Substitutions in an antibody Fv directed at a DUF2190 family protein

The target is a DUF2190 family protein from Moraxellaceae: MANTTKSAIVAVTMLAMSELIGNRFVSAKGKQATADDPIFGIVPVDAKQGESVAVEILGVGIVESGGAIERGDKVGSDAQGCAVKSETGQFIALSSASGANEPVKVLLR

The starting Fv, numbered sequentially along each chain: VH: QVQLQQSGADLVRPGASVKLSCTASGFTDLAIYLHWVKQRPEQGLEWIGRILLENGITKYAPKFQDKATLTADTSSNTAYLQLSSLTSEDTAVYYCGRIHEGMSWGQGTTLTVSS VL: DIVMTQSQKLMSTSVGDRVSITCKASQIVSNDLAWYQQKPGQSPKPLIYLATNRDTGVPDRFTGSGSGTDFTLTINNVQSDDLADYFCLQYKSQPITFGAGTKLELK

Predicted structure:
């Protein structure tokens, strides 16, 4: 039996205002989040500009790391919409990453 | 203990397709990337792409975007690498693996494309 | 693509020696650098992640150092079992890229 821990409870539809890369943060303006952006949620799949995409906004989501993260760290977005440890981050890491390019579970609220 | 078991060696003709498999065991969590790497003696190691086992979302190196297709079967914790329109350039050893702490690569699958 | 350069293709050594293998990235990769060991007919085996951290079971005679673009794997007190190919890889950005490898052989 497959083991899964992803449990996004709520997703909303958003119009992609730019190309969006999946498993990364998206801003409320429909663009890939950058550093210090207010984060709207996680886009789980790639989207082209002009496509409607489901954005996960509540629950446990999976986001690509931009660097090393410890479980329990506060996380926010880097310049590419990846999760990074951030003292001002609004999300809590529920898993660890030993560097960039690793999936990290985050609690979205 | 995490283990990666790859499918056996294969000999195929040019123009065919092949599907290589990689079964992960010992994981309690499918939120992992499983990477595929091609190795040829004179060209070294090349990253093909990776797949998130939990939901099957993929990324590819641009060089392999039209050659490789990555899929996963979450019920069996198995990832697949499909290679299409095979040529002699596809003769290589193919590894699946995780690149980070505590992980190992599978034993490799030798693919030979020969007339 | 970030090019990973291992300028030494072949290094000859003796048991008991100290050997340093270098790896240079064409762009900053921070600490997202790993070292792997590969013997003929075998899959690559992890040694170092995050530039300096030994993976589980790796003897402490293997030491990784460096950050940014310049990285070194040091093998102290070389053993015959350490004669292998050693390569670096960066995982800072996609595509993930590998050094061409450094073969360590016995004099």
């Amino acid at each position: 039996m497959a083991n899964t821990t992803k449990s996004a409870i709520v997703a909303v539809t958003m119009l992609a205002m730019s190309e969006l890369i999946g498993n990364r943060f998206v801003s409320a303006k429909g663009k890939q989040a950058t550093a210090d952006d207010p984060i709207f949620g996680i886009v789980p799949v790639d989207a082209k500009q002009g496509e409607s995409v489901a954005v996960e906004i509540l629950g446990v989501g999976i986001v690509e790391s931009g660097g090393a993260i410890e479980r329990g760290d506060k996380v926010g977005s880097d310049a590419q919409g990846c999760a990074v440890k951030s003292e001002t981050g609004q999300f809590i890491a529920l898993s660890s990453a030993s560097g960039a390019n690793e999936p990290v579970k985050v609690l979205l609220r | 203990q995490v283990q990666l078991q790859q499918s056996g060696a294969d000999l195929v003709r040019p123009g065919a397709s092949v599907k290589l498999s990689c079964t992960a065991s010992g994981f309690t969590d499918l939120a992992i990337y499983l990477h595929w790497v091609k190795q040829r003696p004179e060209q070294g190691l090349e990253w093909i792409g990776r797949i998130l086992l939990e939901n099957g979302i993929t990324k590819y190196a641009p060089k392999f975007q039209d050659k490789a297709t990555l899929t996963a079967d979450t019920s069996s914790n198995t990832a697949y690498l499909q290679l299409s329109s095979l040529t002699s350039e596809d003769t290589a050893v193919y590894y699946c693996g995780r690149i980070h702490e505590g992980m190992s690569w599978g034993q490799g699958t030798t693919l030979t494309v020969s007339s | 693509d970030i090019v990973m350069t291992q300028s030494q293709k072949l290094m000859s050594t003796s048991v008991g020696d100290r050997v340093s293998i270098t790896c240079k990235a064409s762009q900053i990769v921070s600490n997202d650098l790993a070292w792997y060991q590969q013997k003929p007919g075998q899959s690559p085996k992890p040694l170092i992640y995050l530039a300096t951290n030994r993976d589980t079971g790796v003897p402490d005679r293997f030491t990784g150092s460096g950050s940014g673009t310049d990285f070194t794997l040091t093998i102290n007190n070389v053993q015959s079992d350490d004669l292998a190919d050693y390569f670096c890889l960066q995982y800072k950005s996609q595509p993930i890229t590998f050094g061409a490898g450094t073969k360590l052989e016995l004099k």

All structures and effects on binding described here are computed predictions, not laboratory measurements.

1. The starting Fv, the initial reference, receives heavy Ala31 to Gly, heavy His100 to Ser and light Tyr91 to Asp. The alanine touches target Ile62, while the histidine and tyrosine hydrogen-bond to the target backbone at Ala100 and Ser98, respectively. The variant ranks far lower, with no reliable binding geometry. Removing two rings from one target loop may be responsible.

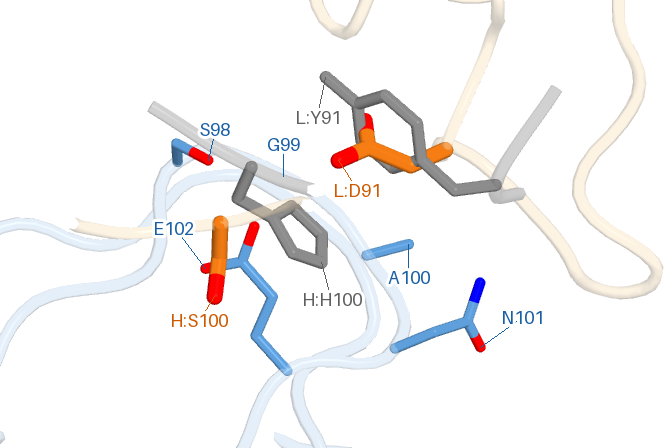
Light Tyr91 to Asp and heavy His100 to Ser near target Ser98 through Glu102, with old side chains gray, new ones orange and target residues blue. Only one of the repeated predictions is pictured each time, with dashes for its possible hydrogen bonds; a bond that most other predictions lack is treated as absent in the text.

2. Heavy Asp29 to Lys, heavy His100 to Arg and light Asp32 to Leu replace a salt-bridge partner of target Lys105 and two hydrogen-bond partners of target Ala100. The set is predicted to be severely damaging. The complex is uncertain, but repulsion from target Lys105 could contribute.

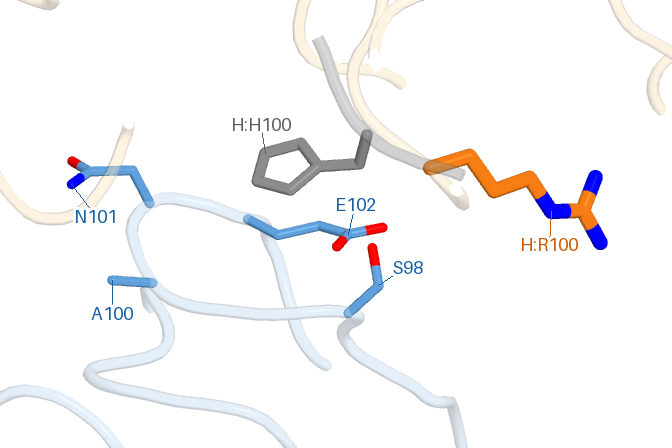
Heavy His100 to Arg, overlaid on the reference pose, near target Ala100 and Glu102.

3. Heavy Lys59 to Val, light Asp32 to Tyr and light Tyr49 to Thr alter residues contacting target Asp46, Ala100 and Ser98, respectively. This variant comes out far behind in the prediction. It cannot be placed reliably, so the cause stays open.

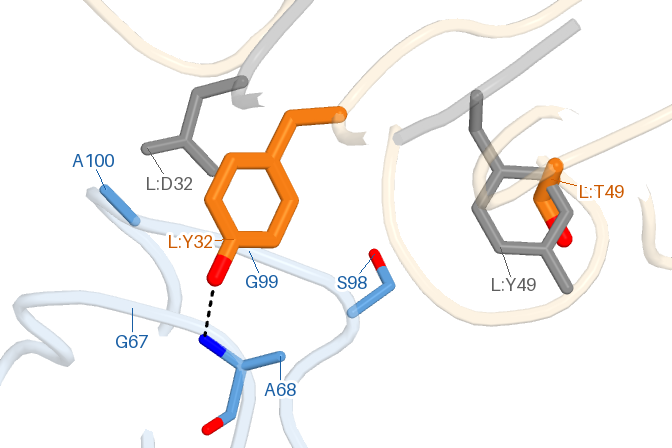
Light Asp32 to Tyr and Tyr49 to Thr near target Ser98 and Ala100.

4. Heavy Tyr33 to Phe removes a hydroxyl bonded to target Glu64, from a ring lying against target Asn101, Glu102 and Pro103. The substitution is predicted to be beneficial and enters the reference. The ring keeps those three neighbors, although salt bridges to target Glu64 and Glu102 disappear elsewhere. Packing seems to matter more than the hydroxyl, which may be costly to strip of water.

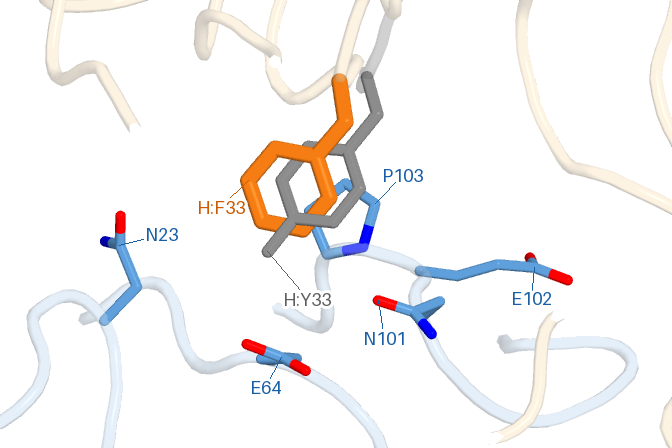
Heavy Tyr33 to Phe near target Glu64 and Pro103.

5. Heavy Thr28 to Ile, Phe33 to Leu and Ile99 to Asp change that ring and two marginal contacts, near target Asn3 and Glu102. The result is computed to be strongly unfavorable, with no dependable pose. Lost aromatic packing and an acid near target Glu102 are plausible causes.

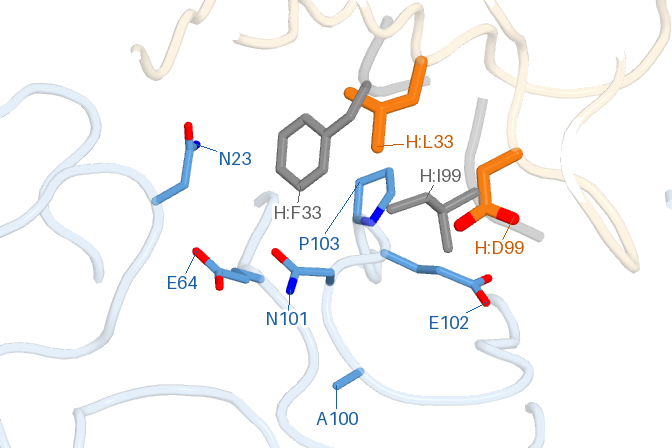
Heavy Phe33 to Leu and Ile99 to Asp, overlaid on the reference pose, near target Glu102 and Pro103.

6. Heavy Asp29 to Asn, His100 to Tyr and Glu101 to Thr involve polar partners of target Lys105, Glu102 and Ser98, respectively. The variant ranks far lower, and its structure is too uncertain to show why.

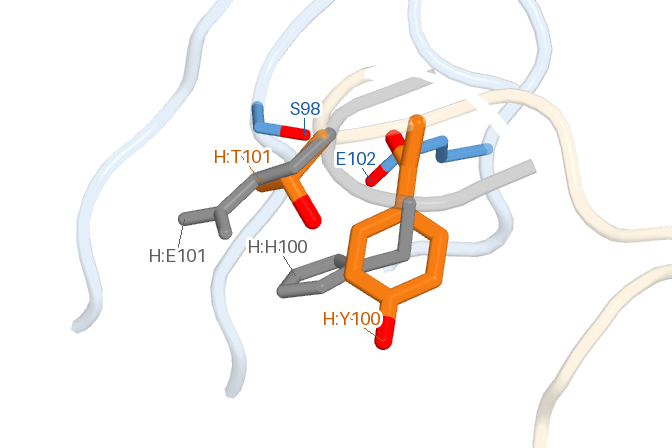
Heavy His100 to Tyr and Glu101 to Thr near target Ser98 and Glu102.

7. Heavy Phe33 to Glu, Arg50 to Lys and Ile57 to Arg replace the ring over target Glu102, a faint contact with target Asn23 and packing against target Pro44 and Val45. They are predicted to be highly deleterious. No trustworthy pose emerges, though the new glutamate might repel the nearby target acids.

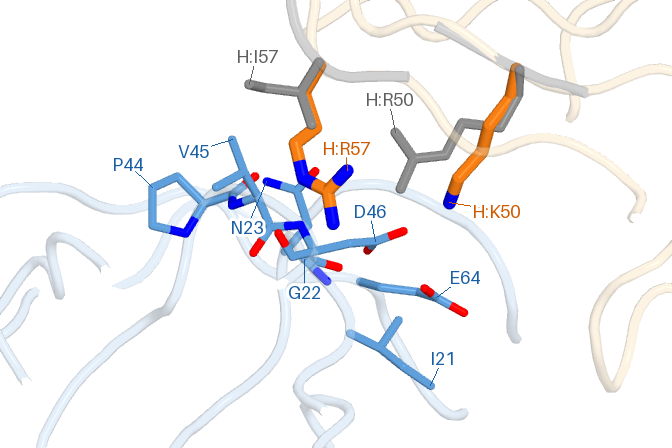
Heavy Ile57 to Arg and Arg50 to Lys, overlaid on the reference pose, near target Asn23 and Val45.

8. Heavy Glu54 to Asn shortens a side chain resting on target Ile62. It comes out behind in the prediction. Asparagine only grazes that residue, suggesting that glutamate's extra methylene supplies useful reach.

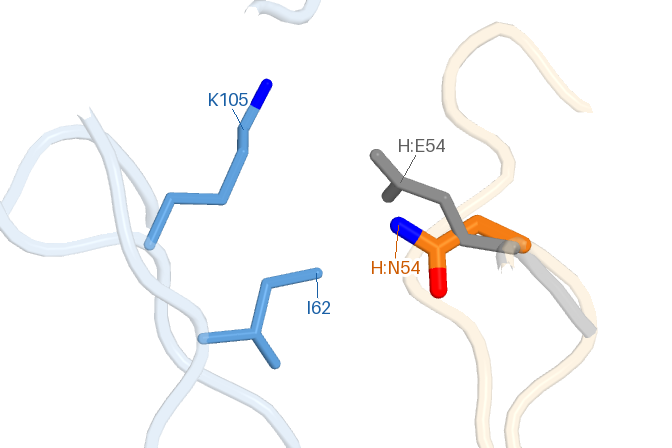
Heavy Glu54 to Asn near target Ile62.

9. Heavy Ile57 to Asn, beside target Pro44 and Val45, accompanies light Ser93 to Asn and Ile96 to Leu, at positions with little or no target contact. The variant ranks higher, and all three substitutions join the reference. Heavy Asn57 hydrogen-bonds to target Asn23 while the light residues remain peripheral. That bond may help, although no variant isolates it.

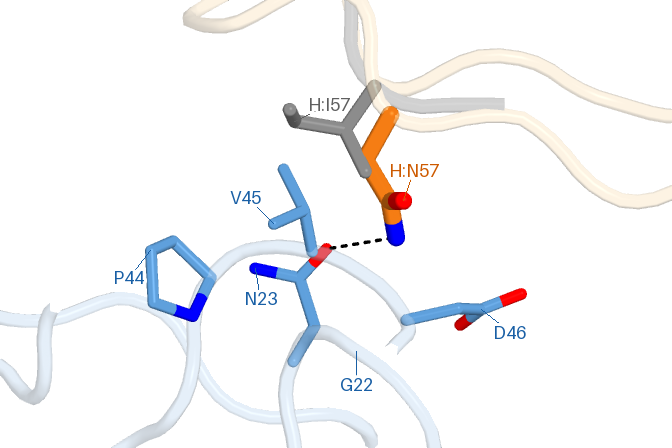
Heavy Ile57 to Asn near target Asn23, Pro44 and Val45.

10. Heavy Leu30 to Gln, heavy Leu52 to Thr and light Asp32 to Glu come together. Heavy Leu52 lies against target Ile62, and the others skim target Lys105 and Ala100. The combination is computed to be very unfavorable. The glutamate bonds to the backbone of target Ala100, while the threonine replaces heavy Asn57 as the partner of target Asn23. Lost hydrophobic packing may outweigh these bonds.

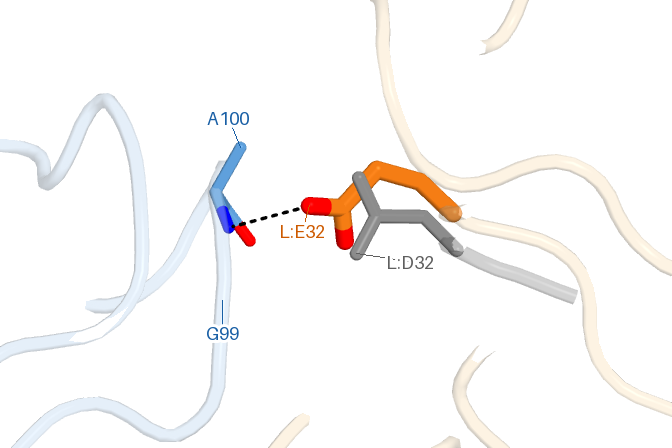
Light Asp32 to Glu near target Gly99 and Ala100.

11. Heavy Leu30 to Trp, heavy Leu52 to Ile and light Gln94 to Ala change neighbors of target Lys105, Ile62 and Asn101, respectively. The variant falls far behind in the prediction. Tryptophan meets target Lys105, which loses its salt bridge, isoleucine shifts to target Asn23, and alanine cannot keep glutamine's hydrogen bond. Any of these could contribute.

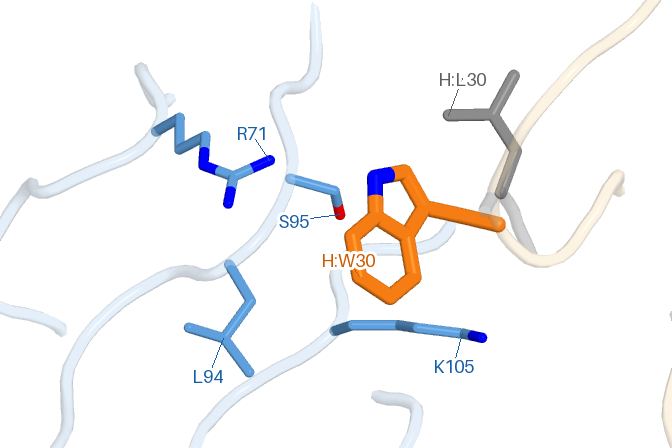
Heavy Leu30 to Trp near target Ser95 and Lys105.

12. Heavy Thr28 to Phe, Phe33 to Tyr and Asn57 to Lys affect a glancing contact with target Asn3, the ring beside target Glu64 and the bond to target Asn23. This variant ranks much lower. Tyrosine bonds to target Glu64 and lysine pairs with target Asp46, but heavy Leu52 leaves target Ile62. The added polar contacts apparently fail to repay what is lost.

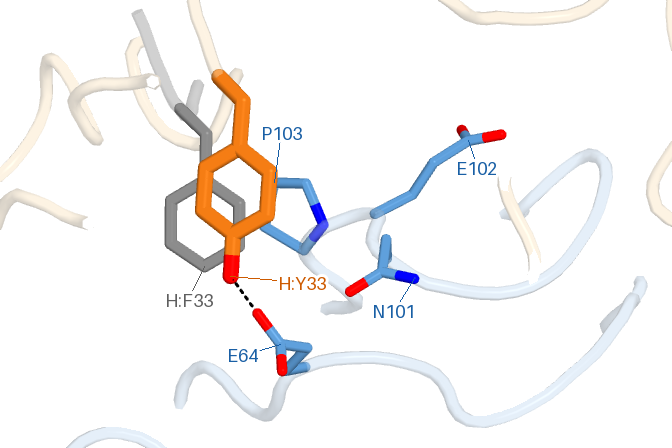
Heavy Phe33 to Tyr near target Glu64 and Pro103.

13. Heavy Asp29 to Gly and Arg50 to Thr replace residues salt-bridged in the current reference to target Lys105 and Glu64, while light Asp32 to Pro alters a slight contact with target Gly99 and Ala100. The set is predicted to be deleterious. Glycine bonds to target Lys105 through its backbone, but threonine and proline find no steady partner. Lost charge pairing is a possible explanation.

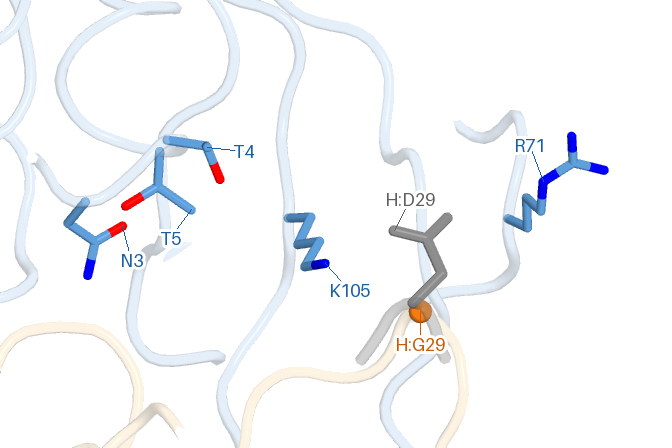
Heavy Asp29 to Gly near target Thr4 and Lys105.

14. Light Lys92 to Gln changes a residue whose backbone bonds to target Asn101. It is computed to be unfavorable. The bond persists, so the local contacts do not explain the result.

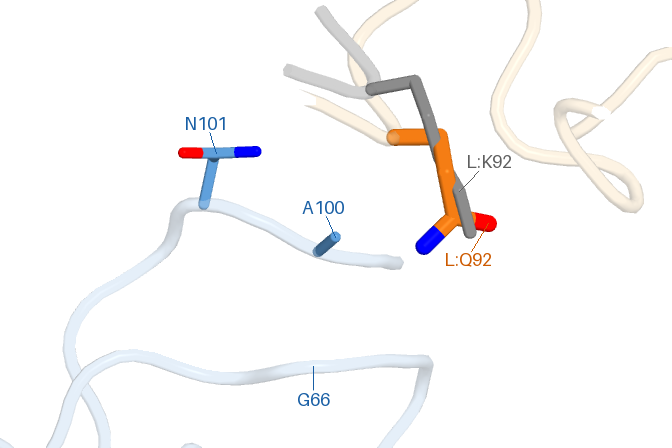
Light Lys92 to Gln near target Gly66 and Asn101.

15. Heavy Asn57 to His, heavy Ile99 to Leu and light Tyr91 to His alter partners of target Asn23, Glu102 and Asn101, respectively. Together they are predicted to be advantageous, giving a new reference. Heavy His57 bonds to target Asn23 and Asp46 and rests against target Gly22 and Val45. Heavy Leu99 adds contact with target Asn101, and light His91 keeps the backbone bond. Broader contact plausibly offsets a lost salt bridge to target Lys105, though credit cannot be divided.

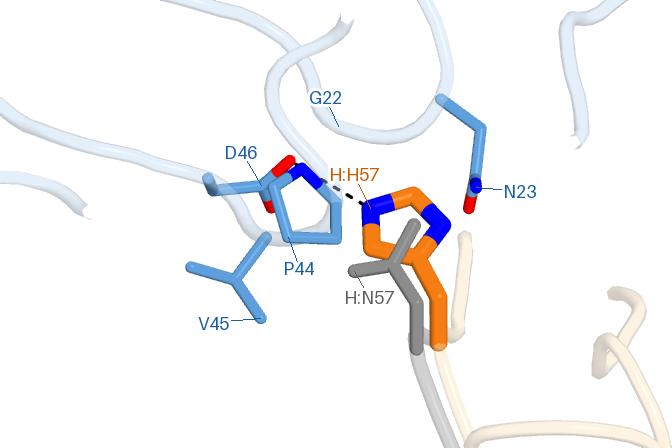
Heavy Asn57 to His near target Asn23, Val45 and Asp46.

16. Heavy Leu52 to Tyr and Glu54 to Trp enlarge two residues on target Ile62, and light Gln94 to Thr shortens a hydrogen-bond partner of target Asn101. The variant comes out far behind in the prediction. Tyrosine still reaches target Ile62, but tryptophan leaves it and threonine loses the bond, suggesting a poor fit at both sites.

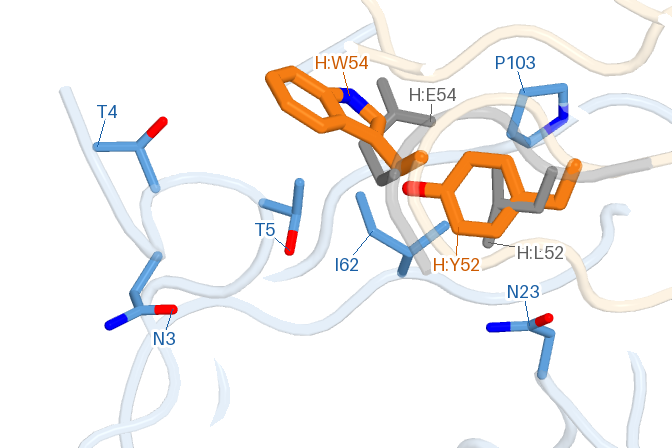
Heavy Leu52 to Tyr and Glu54 to Trp near target Thr4, Asn23 and Ile62.

17. Light Leu50 to Tyr replaces a side chain touching target Ser98. It is predicted to be neutral, and the reference keeps leucine. The ring also covers target Ala68 and Gly99, contact that seemingly adds little.

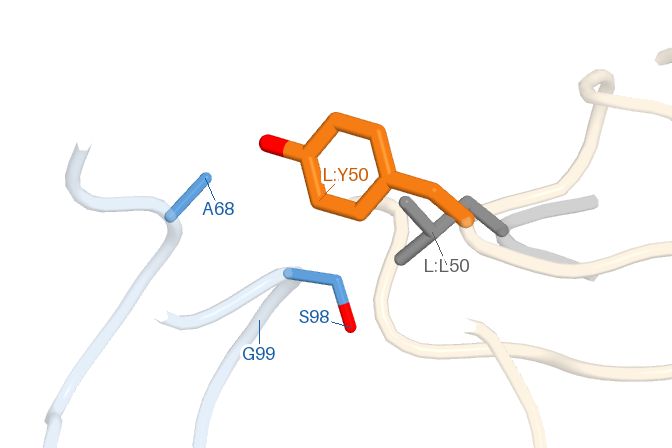
Light Leu50 to Tyr near target Ala68, Ser98 and Gly99.

18. Heavy His100 to Gln replaces a ring that lies against target Ala97 and bonds to target Glu102. The variant ranks lower. Glutamine merely brushes the target, implying that the rigid imidazole combines packing and hydrogen bonding better than a flexible amide.

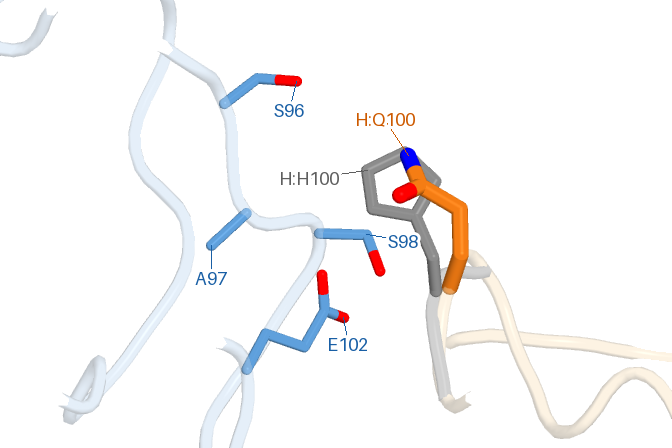
Heavy His100 to Gln near target Ala97 and Glu102.

The best design is variant 15, which ranks far higher than the start. It carries heavy Phe33, His57 and Leu99 with light His91, Asn93 and Leu96: VH: QVQLQQSGADLVRPGASVKLSCTASGFTDLAIFLHWVKQRPEQGLEWIGRILLENGHTKYAPKFQDKATLTADTSSNTAYLQLSSLTSEDTAVYYCGRLHEGMSWGQGTTLTVSS VL: DIVMTQSQKLMSTSVGDRVSITCKASQIVSNDLAWYQQKPGQSPKPLIYLATNRDTGVPDRFTGSGSGTDFTLTINNVQSDDLADYFCLQHKNQPLTFGAGTKLELK

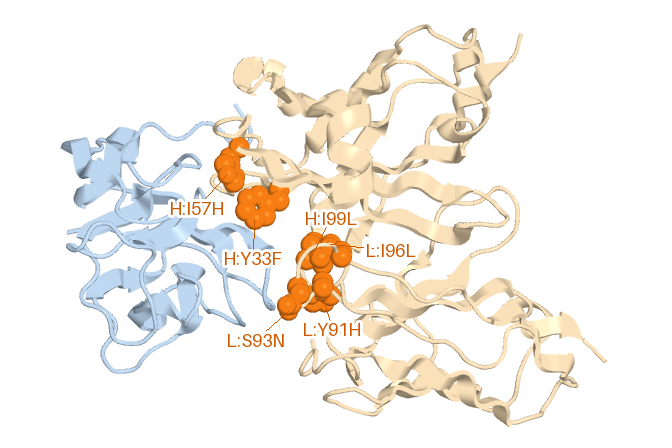
The final complex, with the target pale blue, the binder pale orange and side chains that differ from the start as orange spheres.

The predictions favor a binder that surrounds target Ala97 through Pro103, with phenylalanine at heavy 33 and histidine at heavy 100. Single substitutions support both, along with lysine at light 92 and a glutamate at heavy 54 that reaches target Ile62. Light 50 accepts leucine or tyrosine.

Combined substitutions more tentatively favor histidine at heavy 57 to span target Asn23 and Asp46, leucines for packing at heavy 52 and 99, arginine at heavy 50 opposite target Glu64, and glutamine at light 94 to bond with target Asn101. They argue against acids at heavy 33 or 99, and against trading the packing on target Ile62 for extra polar bonds.